# Nanobody variants around a tryptophan of a DUF6841 protein

A helical tryptophan was the most distinctive residue of the site on the target, a DUF6841 domain-containing protein from Trichocoleus. The binder was a nanobody (VHH), numbered here sequentially along its chain rather than by an antibody scheme. All structures were computed, and every statement about binding was a prediction from those models, not a measurement.

Target sequence: MIDDSNNILNTFNQYAKTFESLNPLSVLSFYHYPAILISPDKVVTVKNWIEGFVVFTAVMAELKFRGYAYSEAESLSVDQLSDRLATVKGIVIRFKENRQKLERFGLAYTMRRENDGWKIVVGALYELETSA

Starting nanobody: EVQLVESGGGLVKPGGSLRLSCAASGFTVSKVDTAWFRQAPGKEREFVSAIFKSGEIYYARSVKGRFTISRDNAKNSLYLQMNSLRAEDTAVYYCAAYASPDEDTPLPKGIYWGQGTLVTVSS

Modelled complex:
């Protein structure tokens, strides 16, 4: 297996940085279609890039309403399973512009290598088991 | 070279109609997904309507019943018929094409945009 862990991590970090702009169009090319988005309260299938645009428009509008400004990773790790499949796991905090914490959550992303690079196939966010 | 060129924008009174055209070159419109988006001043670009390679058609809820998307494969063009126009329809309208990697299209994967055509709906 050719170790591509740095490229996988760089791609995920570029996605995370791009996401901070809250522009639904800018994140679509990071995904494979179809894709699956998982959150604590639902599972959403994303069949094509228009469905991706609709989903990310709604997600980013909610974040704008809450005052979202940026994210920081407490941890990120890459587990490359084959030449074409990897997982990215981590813990992320979302912040407002004044550095107030909005939420802290886990993520587990499945990424697949395509001809033009690594793409997200499953984006899963999960609640952390810590007492408030 | 891929080009998308919109035309047909202009000033129209509320309740009026406009037909937007998008002439494509460098690819075949029936071999890709195509769409109209719009961007009002100070706002983010939003989805209006799409016609997929398969022929499947989508409309944003705000325009459904008033706007009609179509394509003319012989003219390699995409159209948007806009009826019952409202002030909130004022925006720059963009033609878009999404090329997925497959052997039938020479285009790299991604979204391709025209330069836009301004539609102003004002009394």

In the starting model, target Trp49 was surrounded by binder Asp33, Ala35, Phe37, Tyr98 and Ile111. The nanobody's framework also covered target Leu25, Ile50 and Phe53. Each trial mutated the baseline, meaning the best design so far, and was compared with it.

## Trial 1: p.Pro101Ser

Serine replaced binder Pro101, a CDR3 residue with no lasting target contact. The mutation was predicted to stabilize the complex and entered the baseline. Ser101 hydrogen-bonded to target Glu114 and Asp116 and made a backbone hydrogen bond with Asn115. Removing the proline ring may have let CDR3 settle against this polar loop, so the gain need not have come from the hydroxyl.

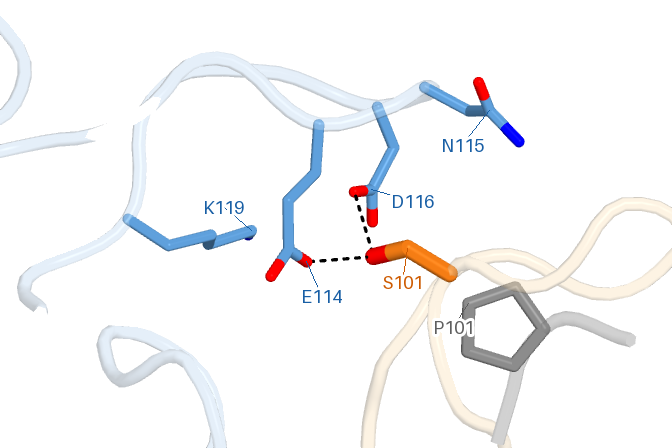
Binder p.Pro101Ser is shown with the old side chain in gray, the new one in orange, and target Glu114, Asn115, Asp116 and Lys119 in blue. Dashes in these pictures mark polar contacts in a single prediction; some don't hold up in repeat predictions, and the text doesn't count them.

## Trial 2: p.Phe52Asn

Binder Phe52 in CDR2, which lay against target Asn48, Trp49 and Ile50, became asparagine. A large destabilization of the complex was predicted, and phenylalanine stayed. The variant could not be placed reliably on the target. A small polar amide was probably a poor substitute for a ring covering a largely nonpolar patch.

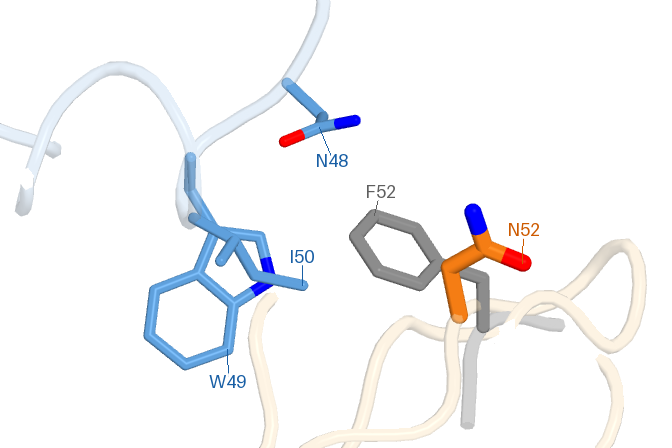
Binder p.Phe52Asn is shown beside target Asn48, Trp49 and Ile50.

## Trial 3: p.Tyr98Ile

In CDR3, binder Tyr98 touched target Tyr33 and Trp49 and was exchanged for isoleucine. This was predicted to destabilize the complex, so the baseline stood. Ile98 reached Trp49 but not Tyr33. Some contacts formed elsewhere, but binder Phe37, Arg45 and Ile111 parted from target Ile50, Leu25 and Trp49, respectively. The shorter, branched side chain may have shifted how the nanobody sat.

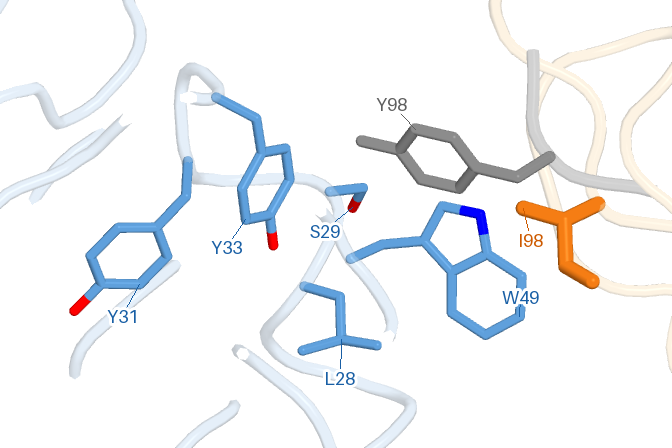
Binder p.Tyr98Ile appears with target Leu28, Ser29, Tyr31, Tyr33 and Trp49.

## Trial 4: p.Tyr58Asp

Aspartate replaced binder Tyr58, a CDR2 residue hydrogen-bonded to target Asn48. The model predicted a more stable complex, and the mutation was carried forward. Asp58 only grazed target Ile50, and binder Phe52 lost its contact with Trp49. These contacts did not explain the gain.

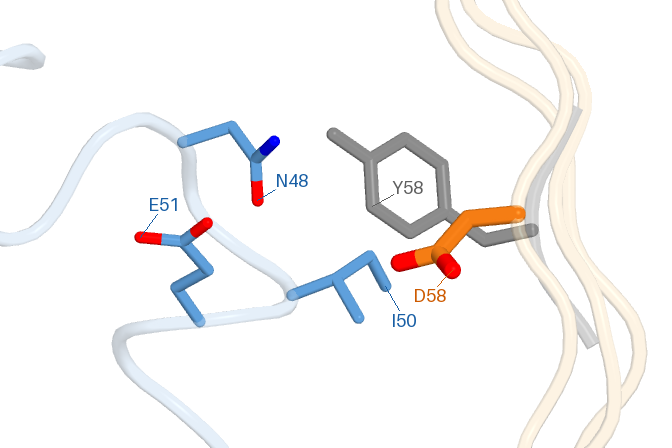
Binder p.Tyr58Asp is drawn near target Asn48, Ile50 and Glu51.

## Trial 5: p.Tyr98His

Binder Tyr98, which rested on target Trp49 in this baseline, became histidine. The mutation was predicted to destabilize the complex greatly and was dropped. His98 nevertheless touched both Tyr33 and Trp49 of the target, so lost contacts were not the explanation. Its smaller, more polar ring may have been less suited to these aromatic neighbors.

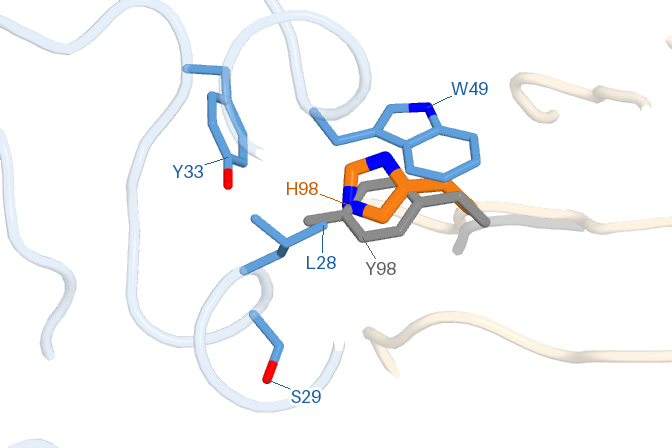
Binder p.Tyr98His is shown among target Leu28, Ser29, Tyr33 and Trp49.

## Trial 6: p.Tyr98Trp

Tryptophan took the place of binder Tyr98 against target Trp49. Predicted stability of the complex fell sharply, and tyrosine was retained. No dependable binding arrangement emerged. The fused rings may have been too bulky for the space, which suggested that aromatic character alone was not enough.

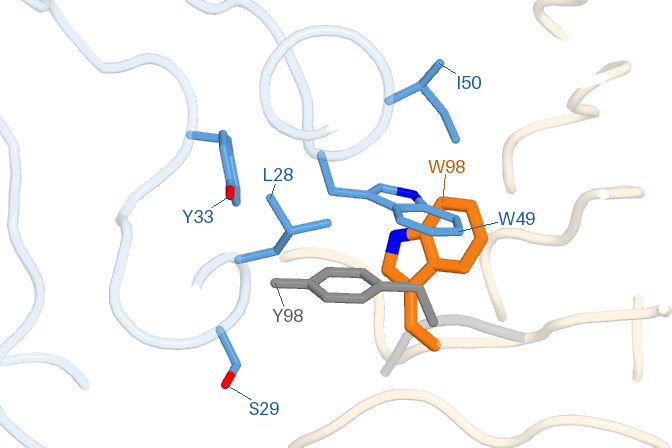
Binder p.Tyr98Trp is laid onto the earlier design's pose, with target Leu28, Ser29, Tyr33, Trp49 and Ile50.

## Trial 7: p.Ser101Ala

Binder Ser101, then hydrogen-bonded to target Glu114 and linked to Asn115 by a backbone hydrogen bond, became alanine. The predicted stability of the complex was essentially unchanged, and serine remained in the baseline. Ala101 lacked those bonds and leaned on target Asp116 instead. The hydroxyl thus seemed dispensable, consistent with the earlier gain having come from removing proline.

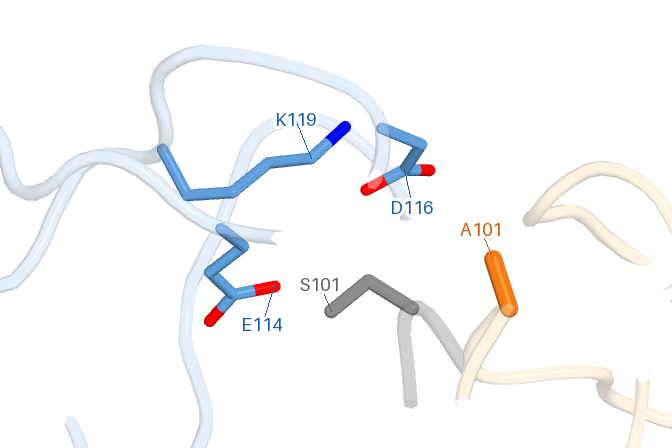
Binder p.Ser101Ala appears beside target Glu114, Asp116 and Lys119.

## Trial 8: p.Ala35Met

Methionine replaced binder Ala35, a CDR1 residue in direct contact with target Trp49. This was predicted to destabilize the complex severely and was not kept. The model gave no trustworthy placement of the nanobody. Alanine's methyl group probably left room for the target's indole ring that the longer side chain took away.

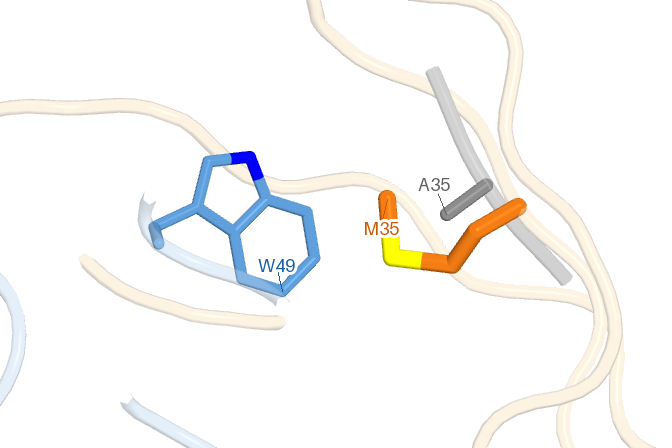
Binder p.Ala35Met is shown with target Trp49.

## Trial 9: p.Asp33Leu

Binder Asp33 in CDR1, which both touched and hydrogen-bonded to target Trp49, became leucine. The baseline was retained, because the complex was predicted to be far less stable. The variant's position on the target was uncertain. Leucine is similar in shape to aspartate, but its side chain cannot accept a hydrogen bond, and that was a likely cause.

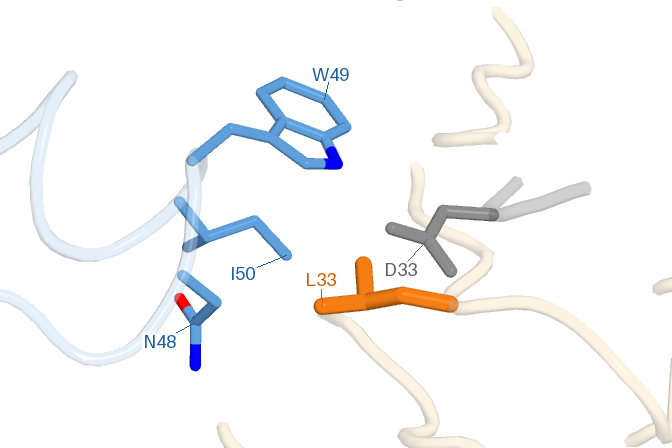
Binder p.Asp33Leu is drawn with target Asn48, Trp49 and Ile50.

## Trial 10: p.Tyr98Leu

Leucine was substituted for binder Tyr98, the CDR3 neighbor of target Trp49. Strong destabilization of the complex was predicted, and the mutation was set aside. No reliable pose was obtained. Hydrophobicity apparently could not stand in for tyrosine's flat ring, although why leucine fared worse than isoleucine had on an earlier baseline remained unclear.

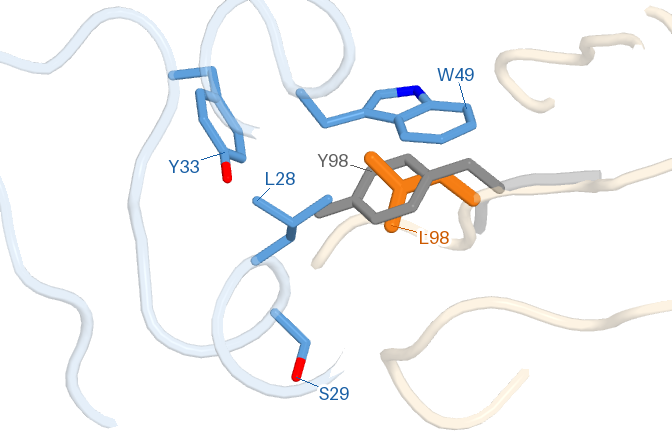
Binder p.Tyr98Leu appears among target Leu28, Ser29, Tyr33 and Trp49.

## Trial 11: p.Phe52Trp

Binder Phe52, now lying on target Asn48 and Ile50, became tryptophan. The mutation was predicted to destabilize the complex markedly and was discarded. The model did not settle on a convincing interface. Together with the asparagine variant, this suggested a need for a nonpolar side chain of about phenylalanine's size.

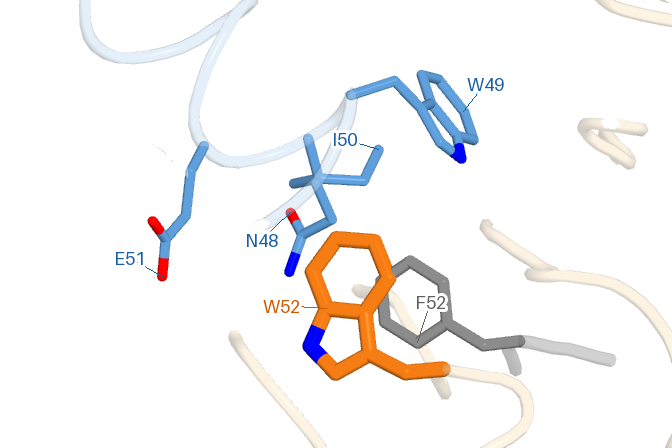
Binder p.Phe52Trp is shown beside target Asn48, Trp49, Ile50 and Glu51.

## Trial 12: p.Lys109Pro

Proline replaced binder Lys109 in CDR3, which had formed a salt bridge with target Glu114 at the start but now rested on Asp116. Predicted to stabilize the complex, the mutation joined the baseline. Pro109 kept the Asp116 contact. Binder Ser101 gained a backbone-to-backbone hydrogen bond with target Asn115 and a contact with Lys119, while binder Asp102 reached target His32. Proline may have held CDR3 in a shape that matched the target's loops.

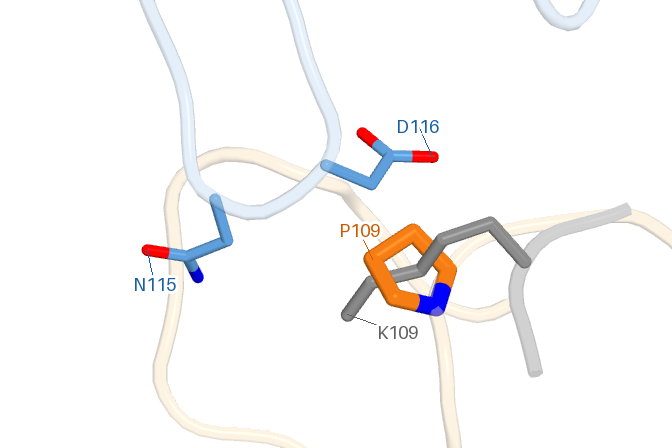
Binder p.Lys109Pro is drawn near target Asn115 and Asp116.

## Trial 13: p.Tyr98Ala

Binder Tyr98, touching target Tyr33 and Trp49 in the new baseline, became alanine. A much less stable complex was predicted, so tyrosine stayed. The variant had no well-defined placement. Removing the ring probably left a gap beside the target's aromatic side chains.

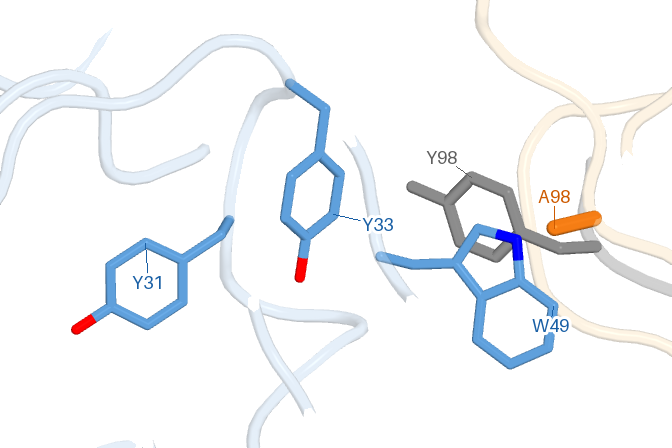
Binder p.Tyr98Ala appears with target Tyr31, Tyr33 and Trp49.

## Trial 14: p.Asp33Leu

Leucine again replaced binder Asp33, still hydrogen-bonded to target Trp49, this time with Pro109 present. The mutation was predicted to destabilize the complex heavily and was not adopted. Once more, no credible pose resulted. The altered CDR3 apparently could not compensate for the loss of the tryptophan's polar partner.

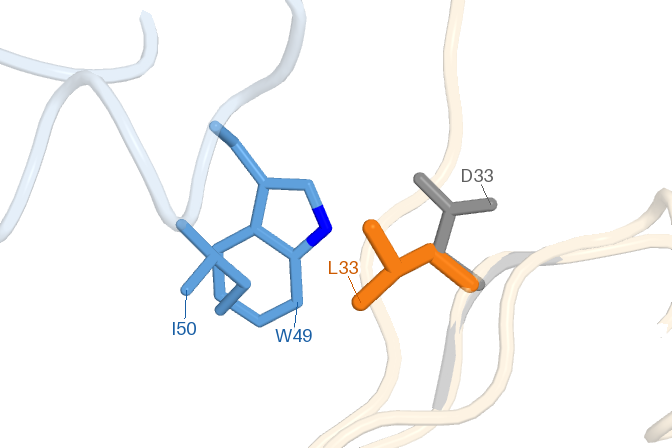
Binder p.Asp33Leu is laid onto the earlier design's pose, with target Trp49 and Ile50.

## Trial 15: p.Ala96Phe

Binder Ala96, at the base of CDR3, only brushed target Trp49 and was changed to phenylalanine. The prediction was a large destabilization of the complex, leaving the baseline as it was. Phe96 did pack against Trp49, as did binder Phe52. However, binder Phe37 left target Ile50, binder Arg45 left target Leu25, and a salt bridge between binder Glu56 and target Lys47 disappeared. The added bulk probably displaced the surrounding interface.

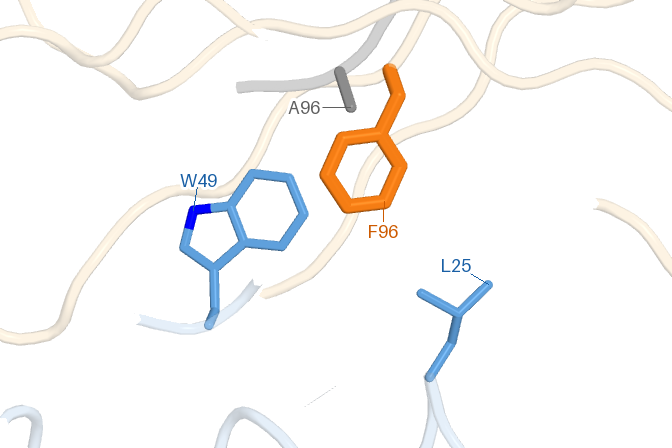
Binder p.Ala96Phe is shown with target Leu25 and Trp49.

## Trial 16: p.Ala96Trp

Tryptophan replaced the same binder Ala96, at the edge of contact with target Trp49. This too was predicted to destabilize the complex greatly, and alanine was kept. Binder Trp96, Ala50 and Phe52 met Trp49, and binder Asp58 met target Ile50, but the same contacts were lost as with phenylalanine. Extra packing at the center seemed to come at the expense of the wider fit.

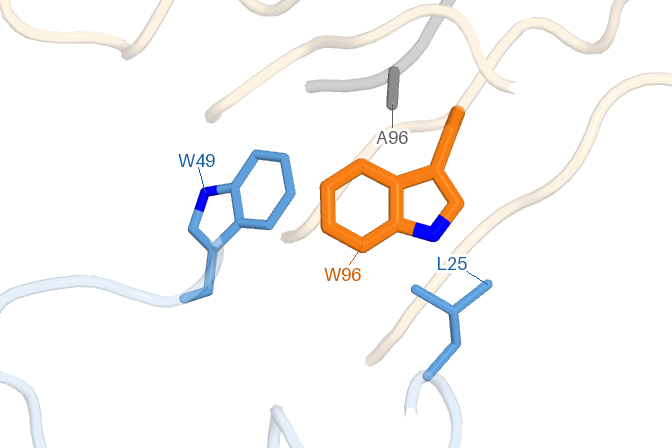
Binder p.Ala96Trp is drawn with target Leu25 and Trp49.

## The combined design: p.Tyr58Asp + p.Pro101Ser + p.Lys109Pro

The best design overall carried p.Tyr58Asp + p.Pro101Ser + p.Lys109Pro. It was predicted to form a far more stable complex than the starting nanobody, and its interface was modeled with confidence.

Final nanobody: EVQLVESGGGLVKPGGSLRLSCAASGFTVSKVDTAWFRQAPGKEREFVSAIFKSGEIDYARSVKGRFTISRDNAKNSLYLQMNSLRAEDTAVYYCAAYASSDEDTPLPPGIYWGQGTLVTVSS

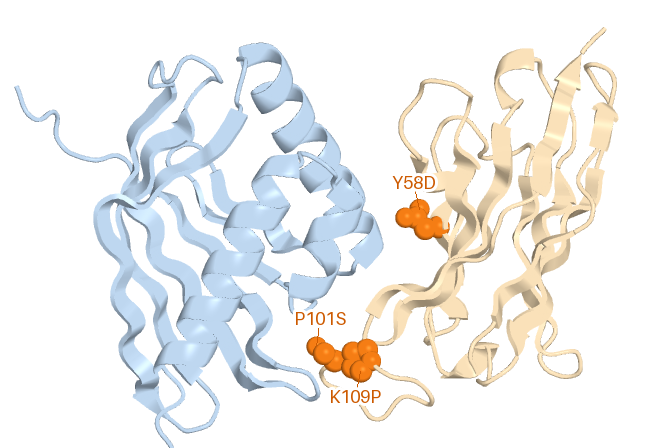
The whole final complex is shown with the target in pale blue, the binder in pale orange, and the side chains that differ from the start as orange spheres.

## What the predictions favored

The predictions favored a closely fitted pocket around target Trp49. On the binder, this meant a hydrogen-bond acceptor at Asp33, small side chains at Ala35 and Ala96, and tyrosine at position 98, where no tested replacement matched it. Binder Phe52 supplied a medium-sized nonpolar ring over target Asn48 and Ile50. Framework Phe37, Arg45, Phe47 and Trp113 covered the patch formed by target Leu25, Ile50 and Phe53, while binder Glu44 and Glu56 paired with target Lys64 and Lys47, although none of these positions was mutated.

The predicted gains lay outside the pocket. Aspartate was preferred to tyrosine at binder position 58, for unclear reasons. Facing the target's Glu114 to Asp116 segment, CDR3 did best with a small residue such as serine or alanine at 101 and proline at 109. The predictions argued against adding bulk at binder positions 35 or 96, making position 33 nonpolar, or changing the size or polarity of the rings at 52 and 98.